Q: The target is a DUF3828 domain-containing protein from Alphaproteobacteria: MTGHAAFVPLLLVATASIAQAGEAIDAVQPFYDHPGLELEASARDRFVDPARRILDLNDAIKKGGEDGCLDPALAFDDADEDPNQIARTLKLSESIEGDLAKVVAAFKADGEVSRLEWKLKRVDGAWKVADIVSMSKDWALSQFNCE

The starting design is an 85-residue minibinder: SLDPILTAIKIYIMIEFSDALWDVYEKIFQKEAEKIFKKYPGDEEKQAKLLAETNEKLLAIVQKKEAEFEKELDKVLAEIKKALQ

Predicted structure:
């Protein structure tokens, strides 16, 4: 890898913004624009139960000085590859039924296609994330054991 | 319904197209960068400016080509859906 190729962080500029649109997609897109956002306390109001409870528990563990119960990079299916490279192939699609929505995030990571289903609920006029489910690696955020 | 199946097919095709297109982007950018470094040795400010300009051009092309490809893919998938109904 040349230092000049690494100098160009253009993957961030190109990845995110315009190819996918929709009310529920807009609620999910930030987690692909800002890797690790789902684990930041500043994002907690974007979540509702059952995901919110797990994230709150993870936050409490970290506040106590430990590493937490959740793996990093949940939005990227815990891939080893640079999130900026992964985002080049990101495709989001939504399905909305009343106050419930699903957003499927599909991307190529570590040589394979990953598919995550973001489950959302409309709460007080805003779409909030209720769960994240990996169809590729068979995990669900709501089912992590953080107690 | 055919809609979930065609959506899944579209997504896989778009992912592979994006992956290939970005590989081309990287190769072209690398070649252009080599030309810039050879032409302006030691002129770091001009090198950085020209690299940024080259990158902006290539990103615009990538975005345009992805949009054009998706539009054509949507037409093909719509024709397939109509033919199978």
């Amino acid at each position: 890898m040349t230092g000049h190729a690494a100098f160009v962080p253009l993957l961030l500029v190109a990845t995110a913004s315009i190819a996918q649109a929709g009310e529920a997609i807009d609620a999910v897109q930030p987690f692909y624009d800002h890797p690790g956002l789902e684990l930041e306390a500043s994002a907690r109001d974007r979540f509702v139960d059952p995901a919110r409870r797990i994230l709150d528990l993870n936050d409490a563990i970290k506040k106590g000085g430990e590493d937490g119960c959740l793996d990093p990079a949940l939005a990227f299916d815990d891939a080893d590859e640079d999130p900026n490279q992964i985002a080049r192939t990101l495709k989001l699609s939504e399905s909305i039924e009343g106050d419930l929505a699903k957003v499927v995030a599909a991307f190529k990571a570590d040589g394979e296609v990953s598919r995550l289903e973001w489950k959302l609920k409309r709460v007080d006029g805003a779409w909030k994330v209720a769960d994240i489910v990996s169809m590729s690696k068979d995990w669900a955020l709501s089912q992590f054991n953080c107690e | 319904s055919l809609d979930p199946i065609l959506t899944a097919i579209k997504i896989y095709i778009m992912i592979e197209f994006s992956d290939a297109l970005w590989d081309v982007y990287e190769k072209i950018f690398q070649k252009e960068a080599e030309k810039i470094f050879k032409k302006y040795p030691g002129d770091e400010e001009k090198q950085a400016k020209l690299l940024a300009e080259t990158n902006e051009k290539l990103l615009a092309i990538v975005q345009k080509k992805e949009a054009e490809f998706e539009k054509e893919l949507d037409k093909v998938l719509a024709e397939i859906k109509k033919a199978l109904q």

What does the site on the target look like?

A: It comprises the target's helical residues R88 and T89 and its strand residues K91, S93, K102, V104, A106, F107, K108, V113 and R115, a mix of nonpolar surface, small polar groups and positive charges. All structures and binding outcomes here come from computation, not measurement.

Q: The first mutant combines W22E, E26D and F37H in the binder's first helix. What do the original residues touch, and how does it fare?

A: The starting design has no reliably modelled position on the target, so their contacts are unknown. The mutations are predicted to impair binding and are not kept. The mutant cannot be placed reliably either, leaving no contacts to explain the decline.

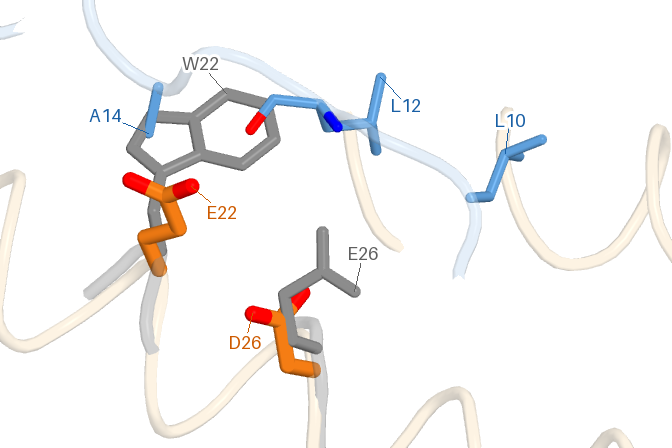
W22E and E26D, with old side chains in gray, new ones in orange and target residues L10, L12 and A14 in blue. Here and below, any dashes link polar atoms that lie close in one sampled model; some don't hold up in repeat predictions, and the text doesn't count them.

Q: I11, in the same helix, also has no assignable partners. What does I11R do?

A: Predicted affinity is lower, and the binding mode remains unresolved. Another positive charge may be unwelcome at such a basic site, though no dependable structure supports that inference. I11 stays.

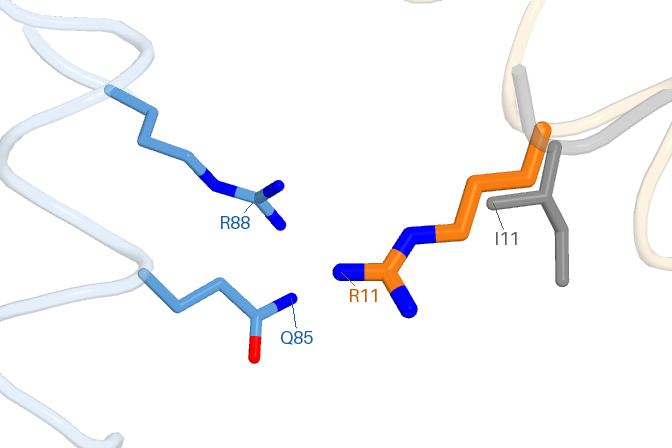
I11R, shown with target residues Q85 and R88.

Q: What about I15V, which removes one carbon from another first-helix residue with unknown contacts?

A: It is predicted to improve binding greatly and becomes the working design, the one that further mutants are built on and compared with. The binder now takes a well-defined position, with V15 nestled against the target's K91, A106, F107, K108 and V113. Both side chains are branched and hydrophobic, so size is the likely difference: this spot seems to have room for valine but too little for isoleucine.

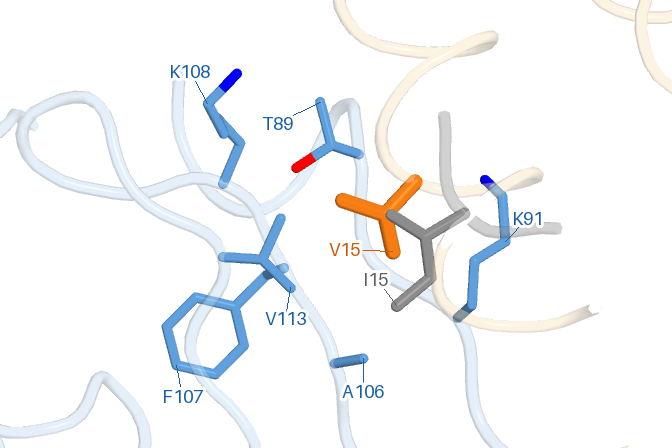
I15V among target residues T89, K91, A106, F107, K108 and V113.

Q: The binder's E16 forms a salt bridge with target K108 and leans on V113. In its second helix, E66 pairs with target K91, while K71 has no lasting contact. What happens with E16Q, E66R and K71Q together?

A: They are predicted to destabilize the complex severely, and the working design is unchanged. The binder no longer has a clear placement. Both salt bridges lose their acid, and R66 could repel target K91, but the three effects cannot be separated.

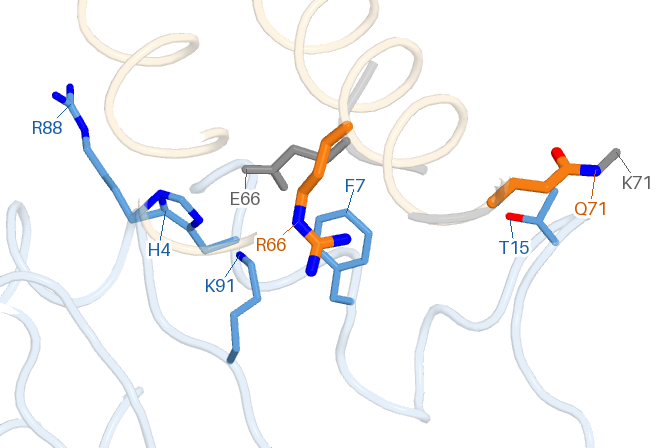
E66R and K71Q overlaid on the earlier pose, with target residues including R88 and K91.

Q: Binder residues M14 and E66 both contact target K91, and V15 sits in the patch around target A106. How do M14E, V15N and E66N fare?

A: Predicted affinity is far lower, with no trustworthy pose, so they are dropped. Burying a polar asparagine in valine's place is probably costly, as is giving up the E66 salt bridge, though no single mutation can be blamed.

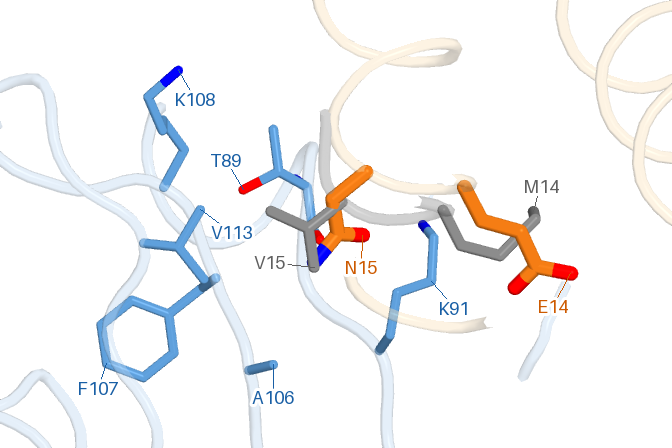
V15N and M14E overlaid on the earlier pose, with target residues including K91, A106 and V113.

Q: D19, in the first helix, lies against target K108 and forms a salt bridge with it. What is the effect of D19Q?

A: This mutation alone is predicted to impair binding greatly, and the binder's position becomes uncertain. Glutamine can hydrogen bond, but it is longer and neutral, which suggests that a short acid beside K108 helps anchor the helix. D19 is retained.

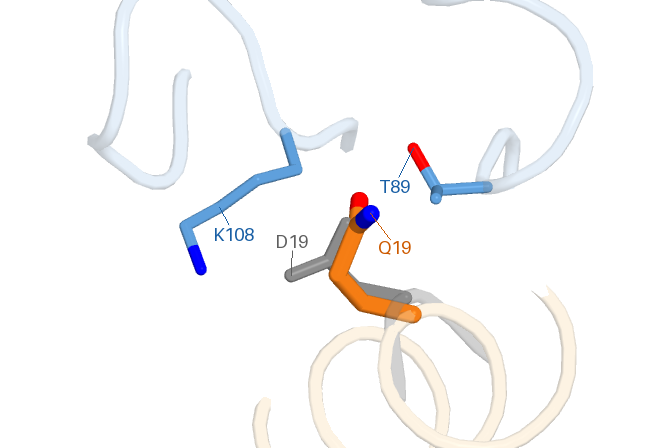
D19Q overlaid on the earlier pose, with target residues T89 and K108.

Q: And E66Y, at the second helix's salt bridge to target K91?

A: A large loss of predicted affinity follows, and the defined pose goes with it. Tyrosine adds bulk and cannot offset the lysine's charge, so the ion pair probably matters. E66 remains in the working design.

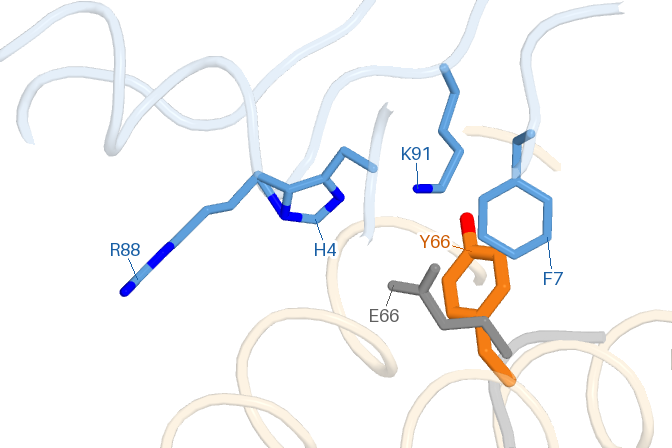
E66Y overlaid on the earlier pose, with target residues including R88 and K91.

Q: Back in the first helix, S18 hydrogen bonds to the backbone of target R88 and touches T89. What does S18Q do?

A: It is predicted to destabilize the complex strongly, leaving no reliable arrangement, so serine stays. A serine that reaches the target's backbone implies a close approach, and the longer glutamine probably cannot fit in that gap.

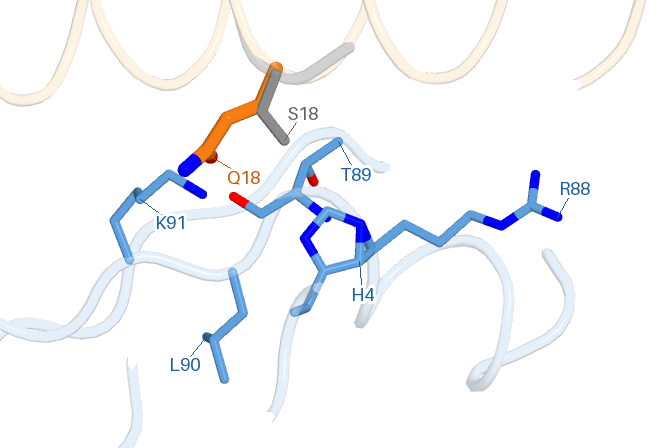
S18Q overlaid on the earlier pose, with target residues including R88, T89 and K91.

Q: T7, early in the same helix, only grazes target S93. How does T7Q compare?

A: Predicted affinity is essentially unchanged, and T7 is kept. The binder shifts, but Q7 still only brushes S93. This position seems too peripheral for either side chain to contribute much.

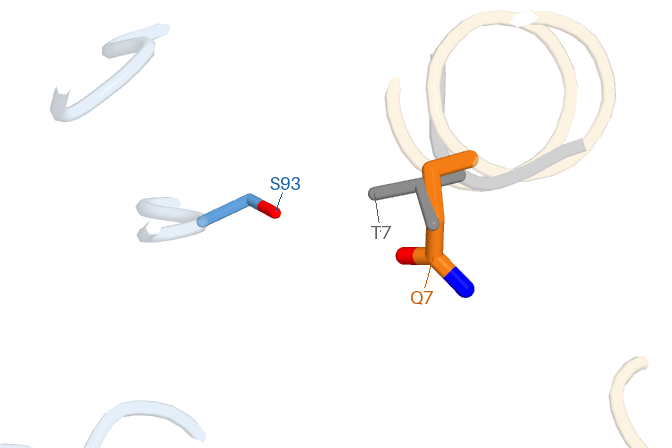
T7Q beside target residue S93.

Q: P4, near the start of that helix, makes no consistent contact with the target. What about P4E?

A: It is predicted to improve binding and joins the working design. E4 has no steady partner in this model either, but the binder moves, and its S18 trades the hydrogen bond to the target's R88 backbone for one to K91. Direct contacts at position 4 do not explain the gain. Longer-range attraction to the basic site or a change in the helix's first turn might.

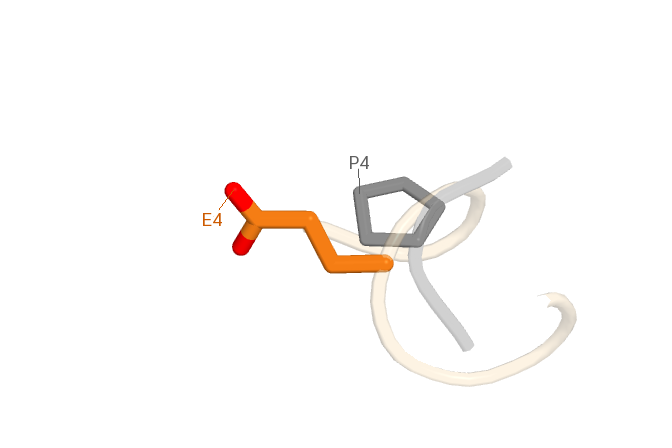
P4E, with no target residue near enough to be drawn.

Q: E16D shortens the binder's acid that pairs with target K108 and rests on V113. What is the result?

A: Predicted affinity is lower, so the mutation is set aside. D16 keeps the salt bridge but loses V113, and in the shifted pose the binder's D19 touches target T89. Since the charge is the same, side-chain reach probably matters here.

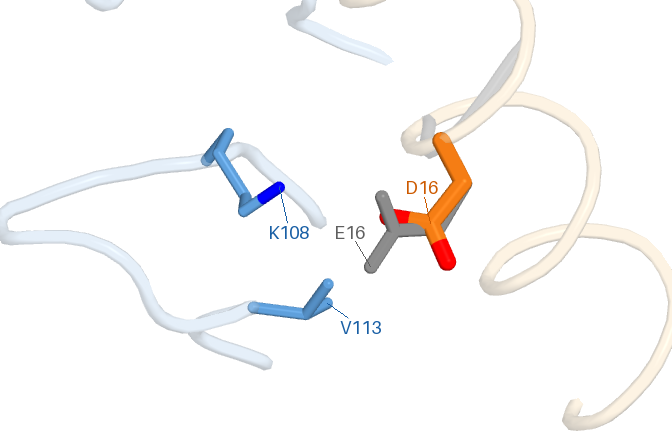
E16D with target residues K108 and V113.

Q: E26D makes the same swap farther along the first helix, at a salt bridge to target R88. How does it fare?

A: It is predicted to stabilize the complex and is carried forward. D26 forms the same salt bridge, so the contacts offer no clear explanation, although a shorter acid might lose less flexibility on pairing. The first mutant also contained E26D, in a different background, which shows how a combined result can hide a useful change.

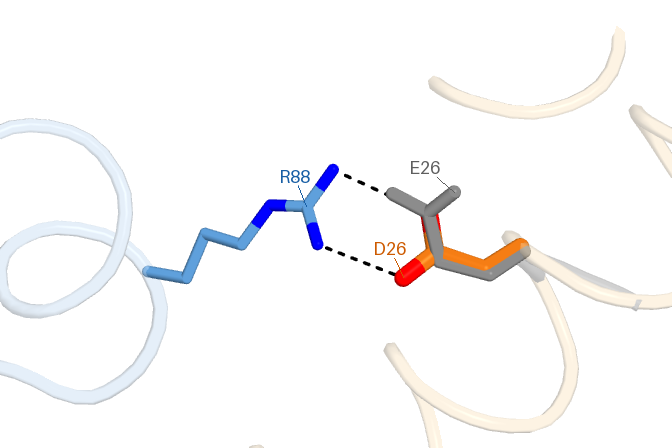
E26D beside target residue R88.

Q: In the binder, I11 touches target K91 and A106, E16 contacts target K108 and V113, and W22 lies against target R88 while hydrogen bonding to its backbone. What do I11L, E16Q and W22Y do together?

A: Predicted affinity is higher, and all three enter the working design. L11 meets the target's S93, V104 and A106. Q16 exchanges the salt bridge and V113 contact for a hydrogen bond to K108, and Y22 stays against R88 without the backbone bond. The pose also shifts, bringing binder A8 onto target R115. The helix may sit better along the strands, but no one mutation can take the credit.

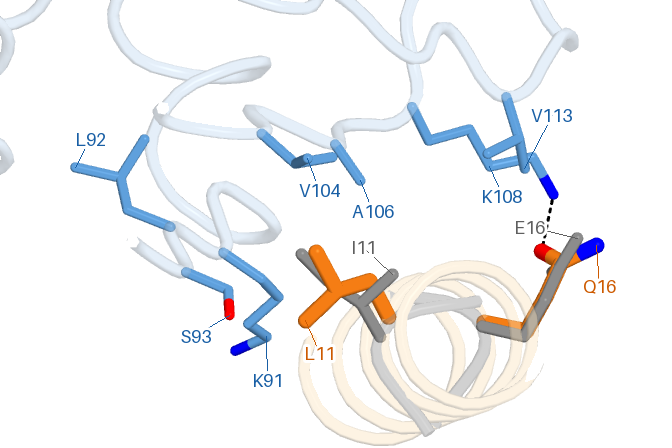
I11L and E16Q with target residues including S93, V104, A106 and K108.

Q: What if Y22L replaces the ring lying against target R88 with an aliphatic side chain?

A: That is predicted to impair binding, so Y22 stays. L22 still contacts R88, though the binder moves. An aromatic face probably suits arginine better, offering a broad surface and possible cation-pi attraction.

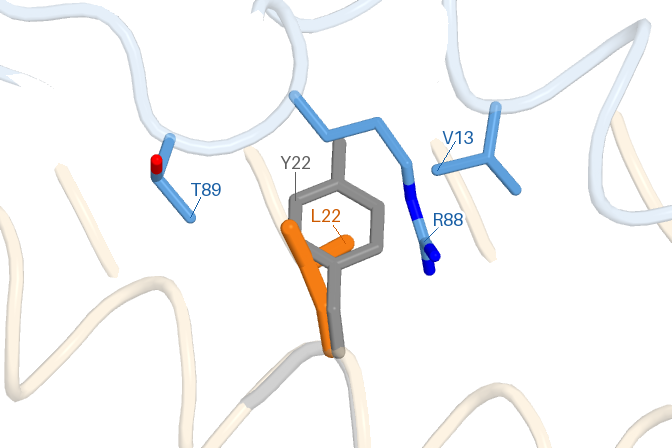
Y22L with target residues V13, R88 and T89.

Q: The first helix's A8, Y12 and Y22 rest on target R115, V113 and R88, respectively. How about A8E, Y12D and Y22F?

A: Predicted affinity falls sharply, and none is kept. In a shifted pose, E8 touches R115 without forming a salt bridge, while F22 stays on R88 and adds a backbone hydrogen bond. D12 hardly reaches V113, and binder Q16 loses its bond to target K108. Lost packing at position 12 is a plausible but unisolated cause. Adding acids does not automatically help at a basic site.

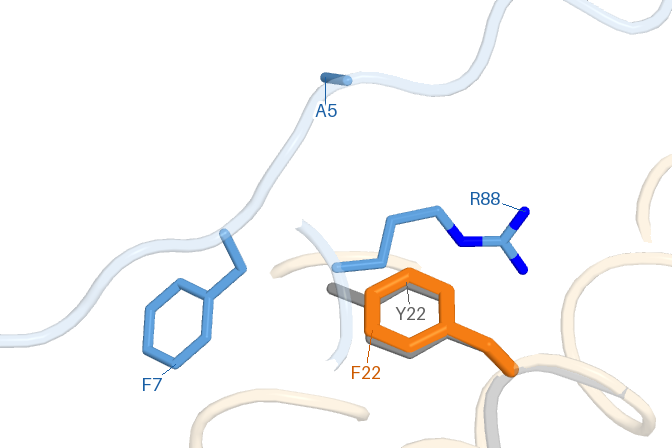
Y22F with target residues A5, F7 and R88.

Q: D19T puts a short, neutral side chain where the binder's aspartate touches and pairs with target K108. What follows?

A: The mutation is predicted to destabilize the complex greatly, and no dependable pose emerges. D19 stays. With both threonine and glutamine faring badly, the missing negative charge is the likeliest shared reason.

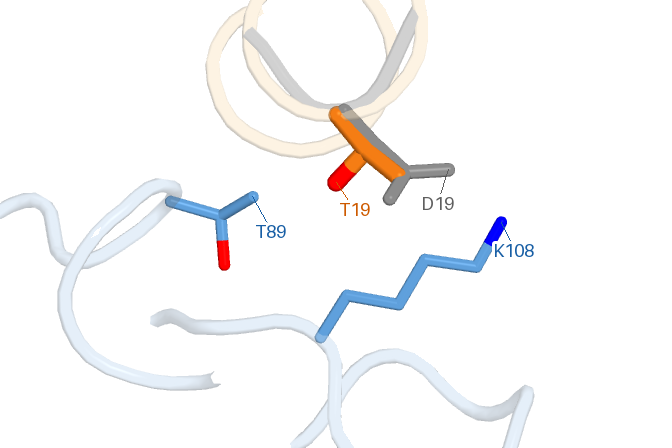
D19T overlaid on the earlier pose, with target residues T89 and K108.

Q: What does Y12L do by itself, at the binder's contact with target V113?

A: It is predicted to impair binding and is not adopted. L12 still touches V113, but binder A8 leaves target R115, and binder Q16 loses its hydrogen bond to target K108. The larger tyrosine may hold the helix so that its neighbours one turn to either side can engage.

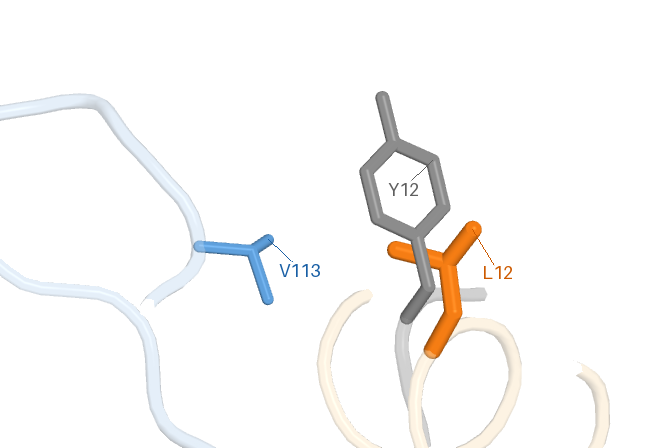
Y12L beside target residue V113.

Q: Binder L11 lies on target S93, V104 and A106, Y12 on target V113, and M14 on target K91. What happens with L11F, Y12I and M14W?

A: Predicted affinity is far lower, and the binder loses its defined placement, so the working design stands. Bulky rings at positions 11 and 14 may crowd the target's strands while position 12 loses its tyrosine, but their individual effects are unknown.

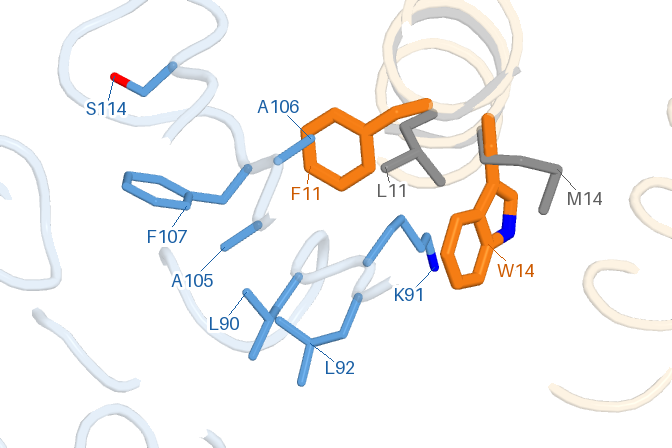
L11F and M14W overlaid on the earlier pose, with target residues including K91, A106 and F107.

Q: Which design is best overall?

A: It carries P4E, I11L, I15V, E16Q, W22Y and E26D, with a confidently modelled interface and far higher predicted affinity than the start: SLDEILTAIKLYIMVQFSDALYDVYDKIFQKEAEKIFKKYPGDEEKQAKLLAETNEKLLAIVQKKEAEFEKELDKVLAEIKKALQ

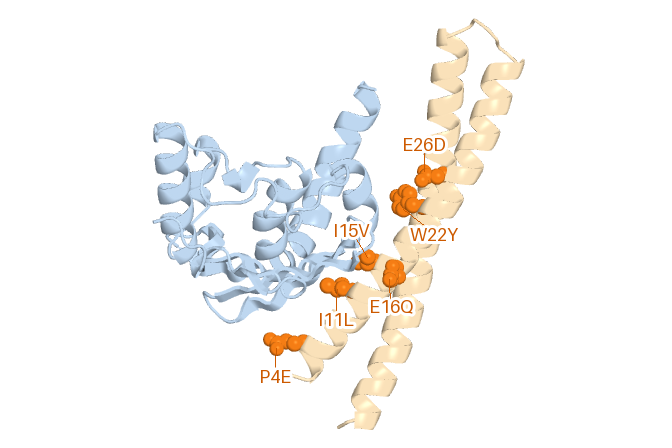
The whole final complex, with the target pale blue, the binder pale orange and side chains that differ from the start as orange spheres.

Q: What does this target want from a binder?

A: The predictions favor a helix with a closely fitted nonpolar face. At its centre, a small valine at 15 meets the target's A106, F107, K108 and V113. Nearby, leucine at 11 covers target S93, V104 and A106, methionine at 14 lies on target K91, and alanine at 8 touches target R115, though the separate value of these three is unresolved. Tyrosine is preferred to leucine at 12 and 22, against target V113 and R88, and a small serine suits position 18, beside target T89 and K91.

They also favor well-placed acids, above all the binder's D19 for target K108 and E66 for target K91. Binder D26 pairs with target R88, and in the final model E4 reaches target K102. Position 16 accepts a neutral glutamine that hydrogen bonds to target K108. The predictions argue against extra bulk at 15 or 18, removing the charge at 19 or 66, shortening 16, or giving up the rings at 12 and 22.